The target is a bacterial VOC domain-containing protein, and the sequence used here may be just one domain of it. The binder was a helical minibinder of 92 residues. Every structure and binding effect described here is a computational prediction, not a measurement.

Target sequence: MDTMVFINLPVDDLDRSVAFYQELGYSVNPAFTDETAASIVISDTIYLMLLTKPKFAEFTDKTIAGPDTIEVINSLSVPSKDEVHRIVDAAVLAGGDEDRPAMDLGFMYQRSFADPDGHRWEYVWMDPQAAEDGPHEQ

Starting binder: GIPYEARVMFFNNLINLSYHVGGDVEEFKREFRARLRRFLRANLGATEEEFREVFSLTLRDAEREASGEELEIAMIRYAFKYIWRLAKRKAQ

Folding the sequences together gives this model.
């Protein structure tokens, strides 16, 4: 069994956040979803757990990060450049903030955004053939 | 060869370094040099001589092409070329 990751993020408005991630194309796991928490399925081994701030505070005595602080940037690889475009375009349309230009190196492509609560996501594609074929393949 | 995920992490972190330093080219070069050394040693067993070769070729070609923030981006592209070339050489 492969190791799984459960990313727990505090949110101001659970319904808004669920709708945001559904617009990116992720499904909700209803078995772990109620009025205080929602489980978003990113992959077989990667789950996002959106928690209301009171619920998140049950797990820590530390101050939840405000809008001027950051501790985590979530970077996900995707299978194609088109998938980077699709996901980030959907994020911006759904209310995310793309505050940096795209980086296109030919062999690699990255875009990023902040979700409505300021949580940062990067989506990257690296050409899997580039390591074998070398730069500037035709 | 070098695992796919190791390449993704290395190059993505260099992209983010370039965003962070915002044209402070000397800071970029310093951090790039340190990260390249660690990456080549960990993934290819590279010697110090092999590291210095990859770094100097990368910097030479990038500086011929660009300056300022664009130099940072060029260094990432040429690093891909020279890492690939070293990896091919060591696989033989």
């Amino acid at each position: 069994m492969d190791t799984m990751v459960f990313i727990n993020l505090p949110v101001d408005d659970l319904d808004r956040s669920v709708a945001f991630y559904q617009e990116l194309g992720y499904s909700v796991n209803p078995a772990f979803t109620d009025e205080t928490a929602a489980s978003i399925v990113i992959s077989d081994t990667i789950y996002l757990m959106l928690l209301t701030k009171p619920k998140f505070a049950e797990f820590t005595d530390k101050t939840i990060a405000g809008p001027d602080t950051i501790e985590v940037i979530n970077s996900l690889s995707v299978p194609s450049k088109d998938e980077v475009h699709r996901i980030v375009d959907a994020a911006v349309l759904a209310g995310g903030d793309e505050d940096r230009p795209a980086m296109d190196l030919g062999f690699m492509y990255q875009r990023s955004f902040a979700d409505p609560d300021g949580h940062r996501w990067e989506y990257v594609w690296m050409d899997p053939q580039a390591a074998e074929d070398g730069p500037h393949e035709q | 060869g070098i695992p796919y995920e190791a390449r993704v992490m290395f190059f993505n972190n260099l992209i983010n370094l370039s965003y962070h330093v915002g044209g402070d080219v000397e800071e970029f070069k310093r951090e790039f040099r340190a990260r390249l050394r660690r990456f080549l040693r960990a993934n290819l067993g590279a010697t110090e001589e092999e590291f210095r070769e990859v770094f100097s070729l990368t910097l030479r070609d990038a500086e011929r092409e660009a300056s300022g923030e664009e130099l940072e981006i060029a260094m990432i592209r040429y690093a891909f070329k020279y890492i690939w070339r070293l990896a091919k050489r060591k696989a033989q």

The site spanned a strand surface (target S75, S77, M108, Q110, E122, V124 and M126), a loop running from R100 to F107, and a short helix and loop from A130 to P135. The binder met it with its first and fourth helices.

Round 1 tried E48D, and the predicted verdict was inconsequential. Binder position 48 lay on the third helix, where neither glutamate nor the shorter aspartate made steady contact with the target. The starting design was kept.

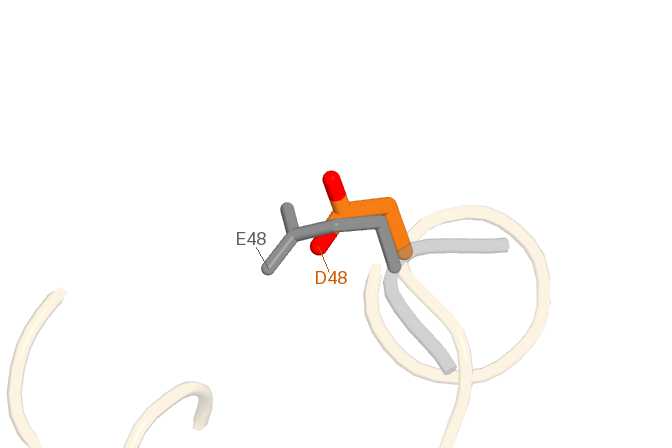
E48D, with no target residue near enough to draw; close-ups show old side chains in gray, new ones in orange and target residues in blue. Only one of the repeated predictions is pictured each time, with dashes for its possible hydrogen bonds; the description keeps to bonds found in a majority of the models.

In round 2, the binder bearing N16Q was predicted to hold the target less well than the starting design. On the first helix, N16 had hydrogen-bonded to target Q110 and E122, whereas glutamine reached only E122. Binder I15, Y19 and I76 also lost contacts, suggesting that the longer side chain unsettled the surrounding fit. The edit was dropped.

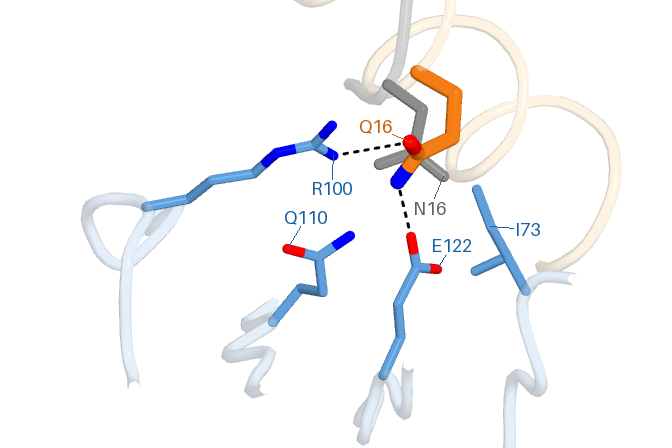
N16Q near target R100, Q110 and E122.

With Y19R and I76K installed in round 3, the binder was predicted to be far inferior. Y19, on the first helix, had rested against target R100, P101 and M103 and hydrogen-bonded to the P101 backbone. I76, on the fourth, had touched target L105. The variant could not be placed reliably, so its contacts were unknown. Putting positive charges beside an arginine and a greasy loop may have been costly, but neither edit could be blamed alone, and both were discarded.

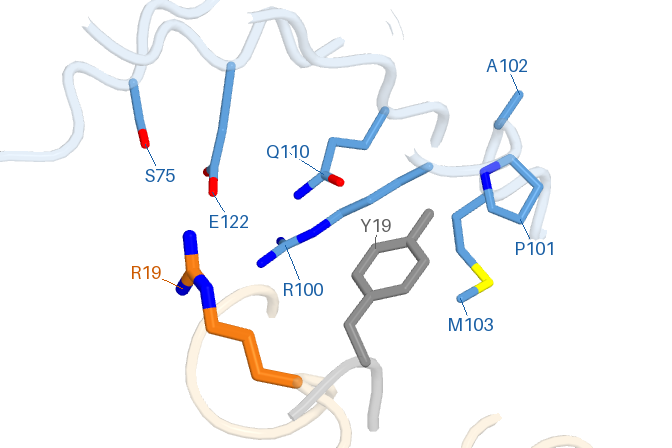
Y19R, laid onto the earlier design's pose, with target R100, P101 and M103.

Round 4 introduced N12E and F80L, which were expected to make the binder a looser partner. On the first helix, N12 had touched target M108 and hydrogen-bonded to Q110 and E122. Glutamate bonded to S75 instead and brought its negative charge close to E122, a likely source of repulsion. On the fourth helix, leucine kept F80's contacts with target F107 and A130 but exchanged P135 for A131. Neither edit was kept.

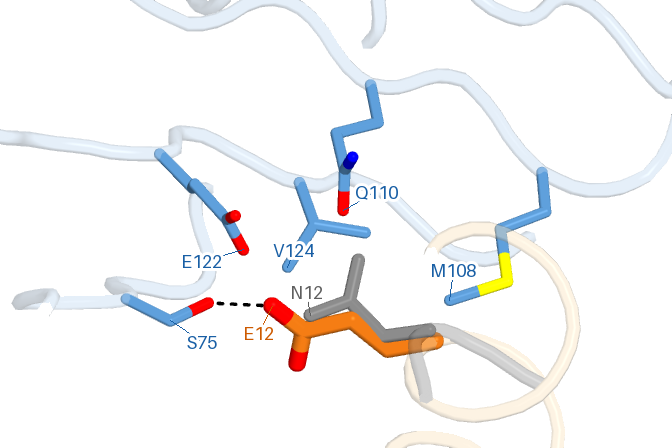
N12E among target S75, M108, Q110 and E122.

Round 5 altered the first helix with R7Q and V8Y, and the modelled grip tightened. Glutamine preserved R7's contacts with target M126 and A131 and added a hydrogen bond to the A131 backbone. V8 had touched only M126, while the larger tyrosine lay against S77 and V124 and hydrogen-bonded to S75. Elsewhere, binder W84 gained target E132 and K88 bonded to the D133 backbone, although Y4 and F11 lost some contacts. Better coverage of the strands and firmer anchoring of the short helix may both have helped. The pair became part of the best design so far.

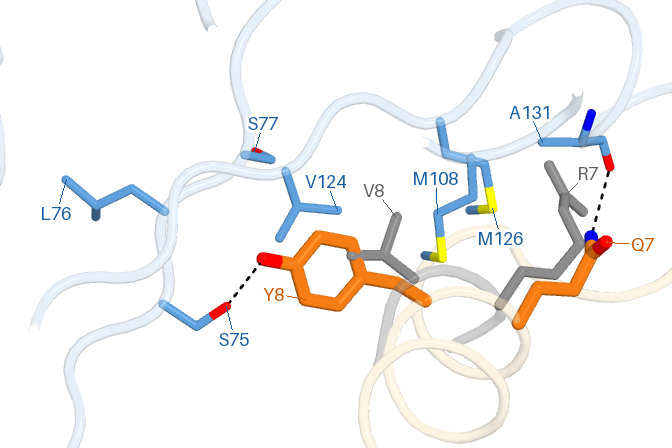
R7Q and V8Y with target S75, S77, V124, M126 and A131.

Swapped into that design in round 6, F80L and K88L impaired predicted binding. F80 had been touching target F107, A130, G134 and P135, but leucine reached only F107 and P135. Farther along the fourth helix, L88 could not replace the lysine's hydrogen bond to the D133 backbone and found no lasting contact. Both were set aside. F80L had now appeared in two weaker variants, hinting that the ring mattered, though it was never tested alone.

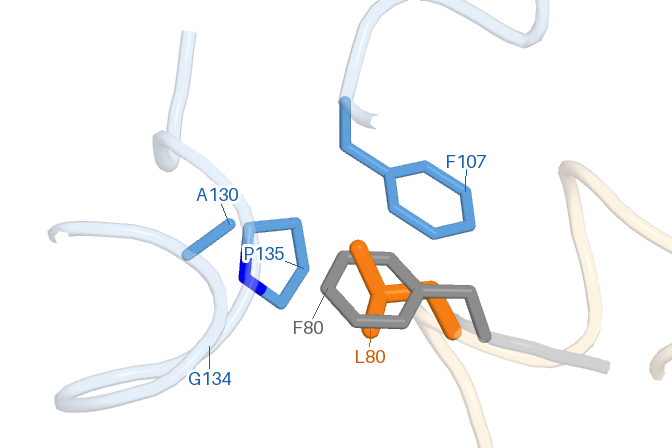
F80L beside target F107, A130, G134 and P135.

Round 7 paired I15L with Y19W, and the computed effect was negligible. On the first helix, leucine retained I15's contacts with target M103, L105 and M108, losing Q110. Tryptophan covered R100, P101 and M103 as tyrosine had, without the backbone hydrogen bond. This suggested that nonpolar coverage of the loop mattered more than that bond. The best design so far stayed unchanged.

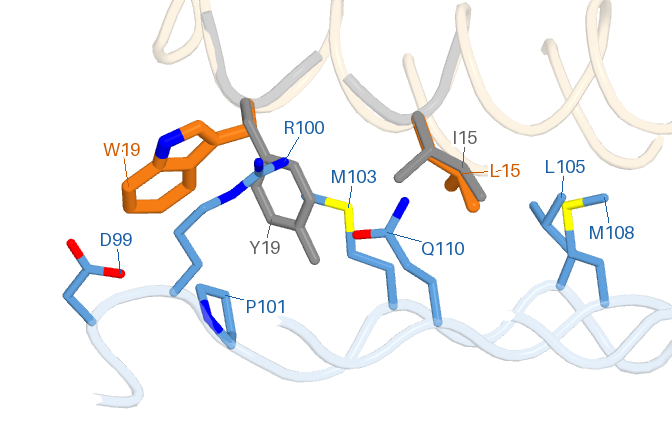
I15L and Y19W against target R100, P101, M103, L105 and M108.

The binder bearing Y4F and Q7K, in round 8, was predicted to bind far worse than the best design so far. Near the start of the first helix, phenylalanine touched target M126 and A131 just as tyrosine had. Lysine kept M126 and the bond to the A131 backbone but no longer nestled against A131. Binder W84 lost target E132 and K88 lost its bond to D133, while Y19 and K81 gained contacts. These modest shifts did not readily explain so large a drop. The pair was rejected.

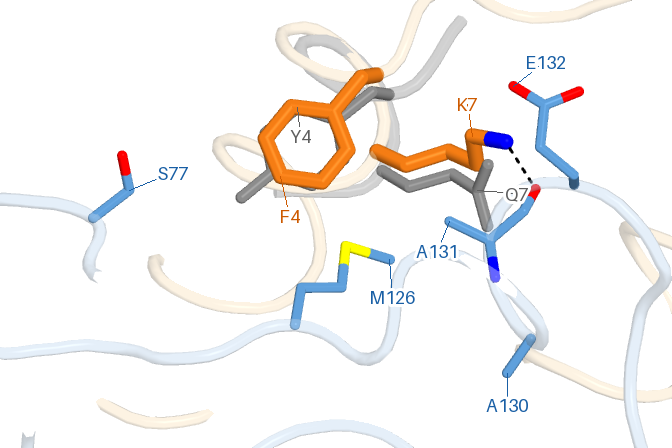
Y4F and Q7K near target M126, A131 and E132.

With F11Y and W84H installed in round 9, the binder was expected to be roughly equivalent. On the first helix, tyrosine met target F107 and M108 as phenylalanine had. On the fourth, W84 had stretched across E132 to P135, while histidine covered only G134 and P135. A smaller ring thus seemed tolerable, perhaps helped by new contacts from binder Y4 to target M126 and from K81 to P135. Neither edit was carried forward.

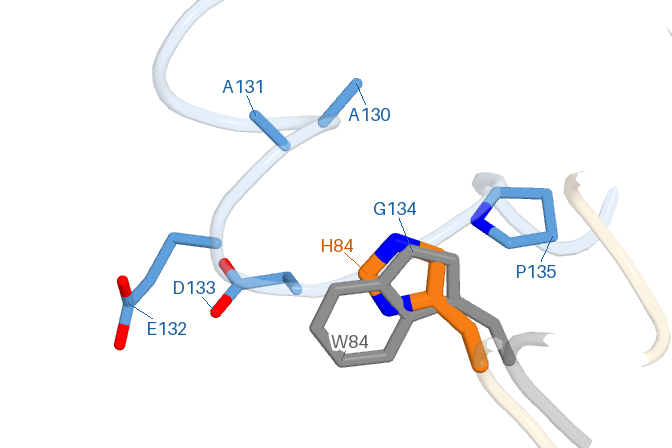
W84H beside target E132, D133, G134 and P135.

Round 10 brought in W84R and K88Y, making a far looser partner in the prediction. Arginine hydrogen-bonded to the backbones of target A130, D133 and G134 but gave up the tryptophan's contacts with E132 and P135. Tyrosine settled against G134 and P135 in place of the lysine's bond to D133. Binder F80 lost G134 and P135, and Q7 lost its bond to A131. The new hydrogen bonds apparently could not make up for the disturbed fit, and the edits were abandoned.

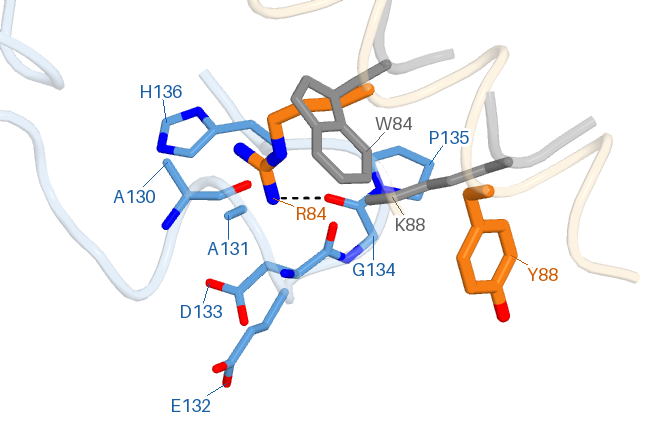
W84R and K88Y along target A130, D133, G134 and P135.

Round 11 changed the binder by Y8Q and N16S, and its predicted grip loosened. Glutamine only grazed target M108, V124 and M126, lacking the tyrosine's hold on S75, S77 and V124. Serine made no steady contact where asparagine had bonded to Q110 and E122. Both edits withdrew contact from the strands, so either could have been responsible. Neither was retained.

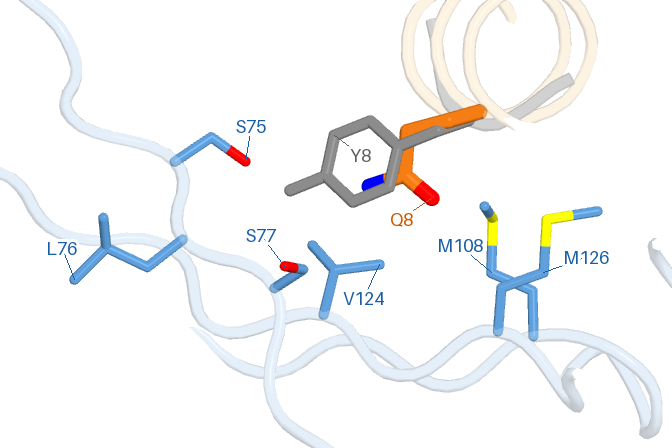
Y8Q over target S75, S77, M108, V124 and M126.

Introduced on the fourth helix in round 12, I73K and I76M boosted predicted binding. Position 73 still touched target M103, position 76 still touched L105, and binder Y19 gained a hydrogen bond to the M103 backbone. Flexible lysine and methionine may have fitted the loop more comfortably than branched isoleucines, but the contacts offered little explanation. Both joined the best design so far.

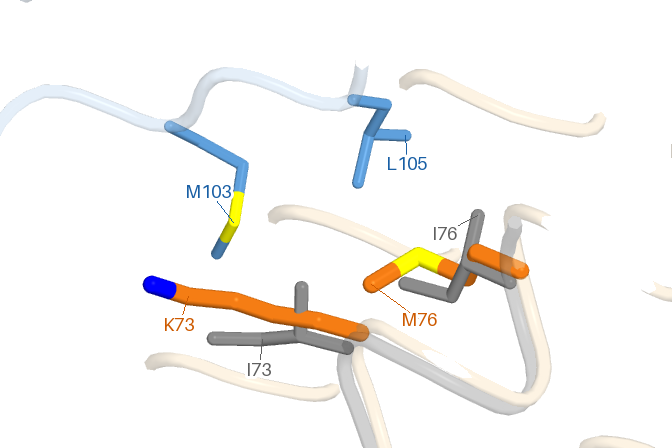
I73K and I76M next to target M103 and L105.

Round 13 tested N12L with S18M, both on the first helix, and the predicted verdict was detrimental. N12 had been hydrogen-bonding to target S75, Q110 and E122. Leucine could make no such bonds and merely brushed the strands. Methionine pressed more fully against M103 than serine had, while binder Y19 lost its bond to that residue's backbone. Giving up polar bonds without gaining a close fit was a plausible cause, and the pair was dropped.

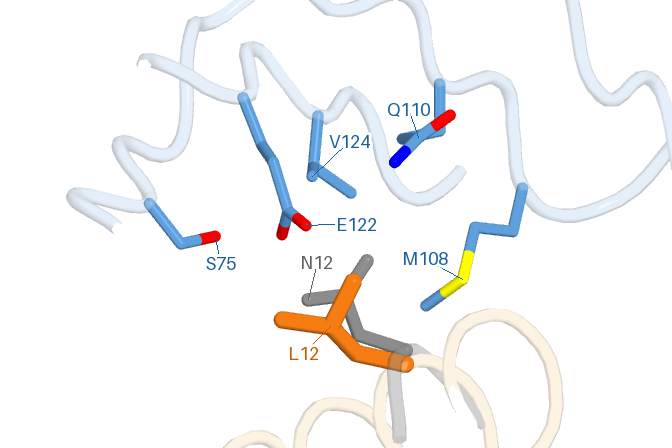
N12L facing target S75, M108, Q110, E122 and V124.

In round 14, the binder bearing W84S was expected to hold the target less well than the best design so far. Of the tryptophan's contacts from target E132 to P135, serine kept only G134. Since this edit came alone and histidine had been tolerated earlier, the position appeared to need a ring's flat surface against the loop. W84 stayed.

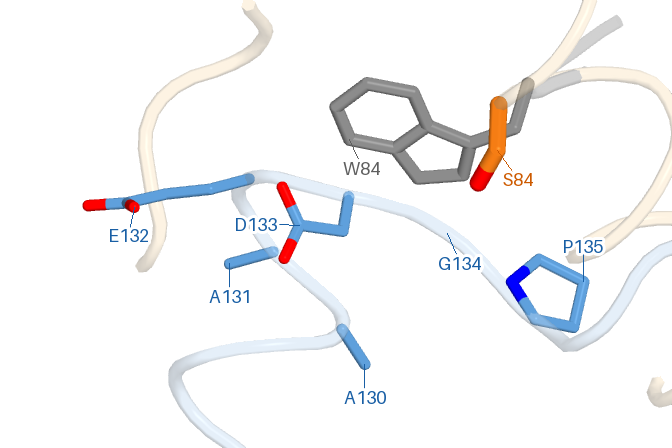
W84S opposite target E132, D133, G134 and P135.

With N12Y installed in round 15, the binder was predicted to be superior. Tyrosine gave up the asparagine's hydrogen bonds to target S75 and Q110 but kept one to E122, and laid its ring against S75, E122 and V124. Binder K73 gained target L105, while Y8, F11 and I15 each shed a contact. Unlike glutamate or leucine, tyrosine offered both a broad surface and a neutral hydrogen-bond donor, which probably suited this partly polar patch. It entered the best design so far.

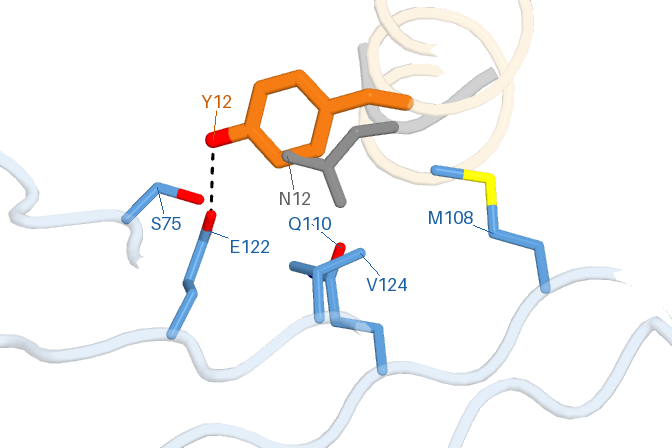
N12Y with target S75, E122 and V124.

Round 16 combined Y4F and N16S, which left the binder an essentially unchanged partner in the prediction. Phenylalanine again matched the tyrosine's contacts with target M126 and A131, while serine lost the asparagine's remaining bond to Q110. Their tolerance here pointed to Q7K and Y8Q as the likelier culprits in rounds 8 and 11, although the surrounding design had since changed. The pair was not adopted.

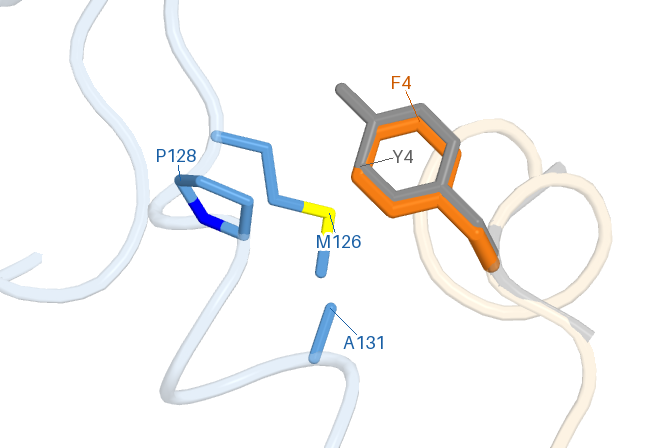
Y4F near target M126, P128 and A131.

The best design overall was the one from round 15, carrying R7Q, V8Y, N12Y, I73K and I76M. It was predicted to bind far better than the starting design, with a confidently modelled interface.

Final binder: GIPYEAQYMFFYNLINLSYHVGGDVEEFKREFRARLRRFLRANLGATEEEFREVFSLTLRDAEREASGEELEKAMMRYAFKYIWRLAKRKAQ

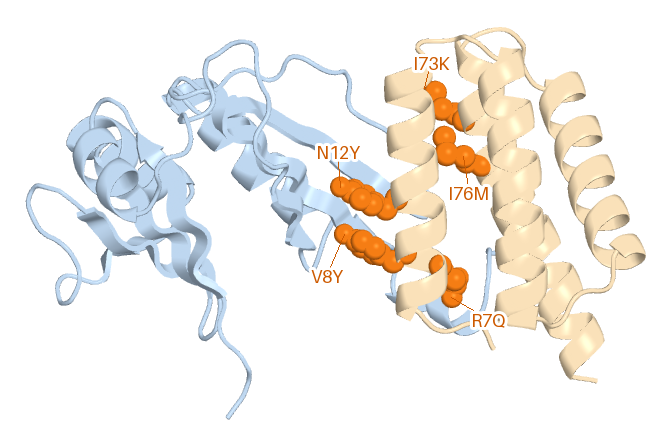
The final complex, with the target in pale blue, the binder in pale orange and the side chains that differ from the start as orange spheres.

Against this target, the predictions favored aromatic rings along the binder's first helix. Tyrosines at 8 and 12 covered the strands, with Y12 also bonding to target E122. Tyrosine or phenylalanine served at 4 and 11, and tyrosine or tryptophan at 19. Position 15 accepted isoleucine or leucine against target M103, L105 and M108, and glutamine at 7 held the A131 backbone. On the fourth helix, the predictions favored K73 and M76 together at the M103 and L105 loop, rings at 80 and 84 against the stretch ending at P135, and K88 reaching the D133 backbone.

The clearest things to avoid were glutamine at 16 and serine at 84, each predicted to weaken binding on its own. Evidence from paired edits also argued against glutamate or leucine at 12, glutamine at 8, lysine at 7, leucine at 80, positive charges at 19, 76 and 84, and replacing K88 with leucine or tyrosine.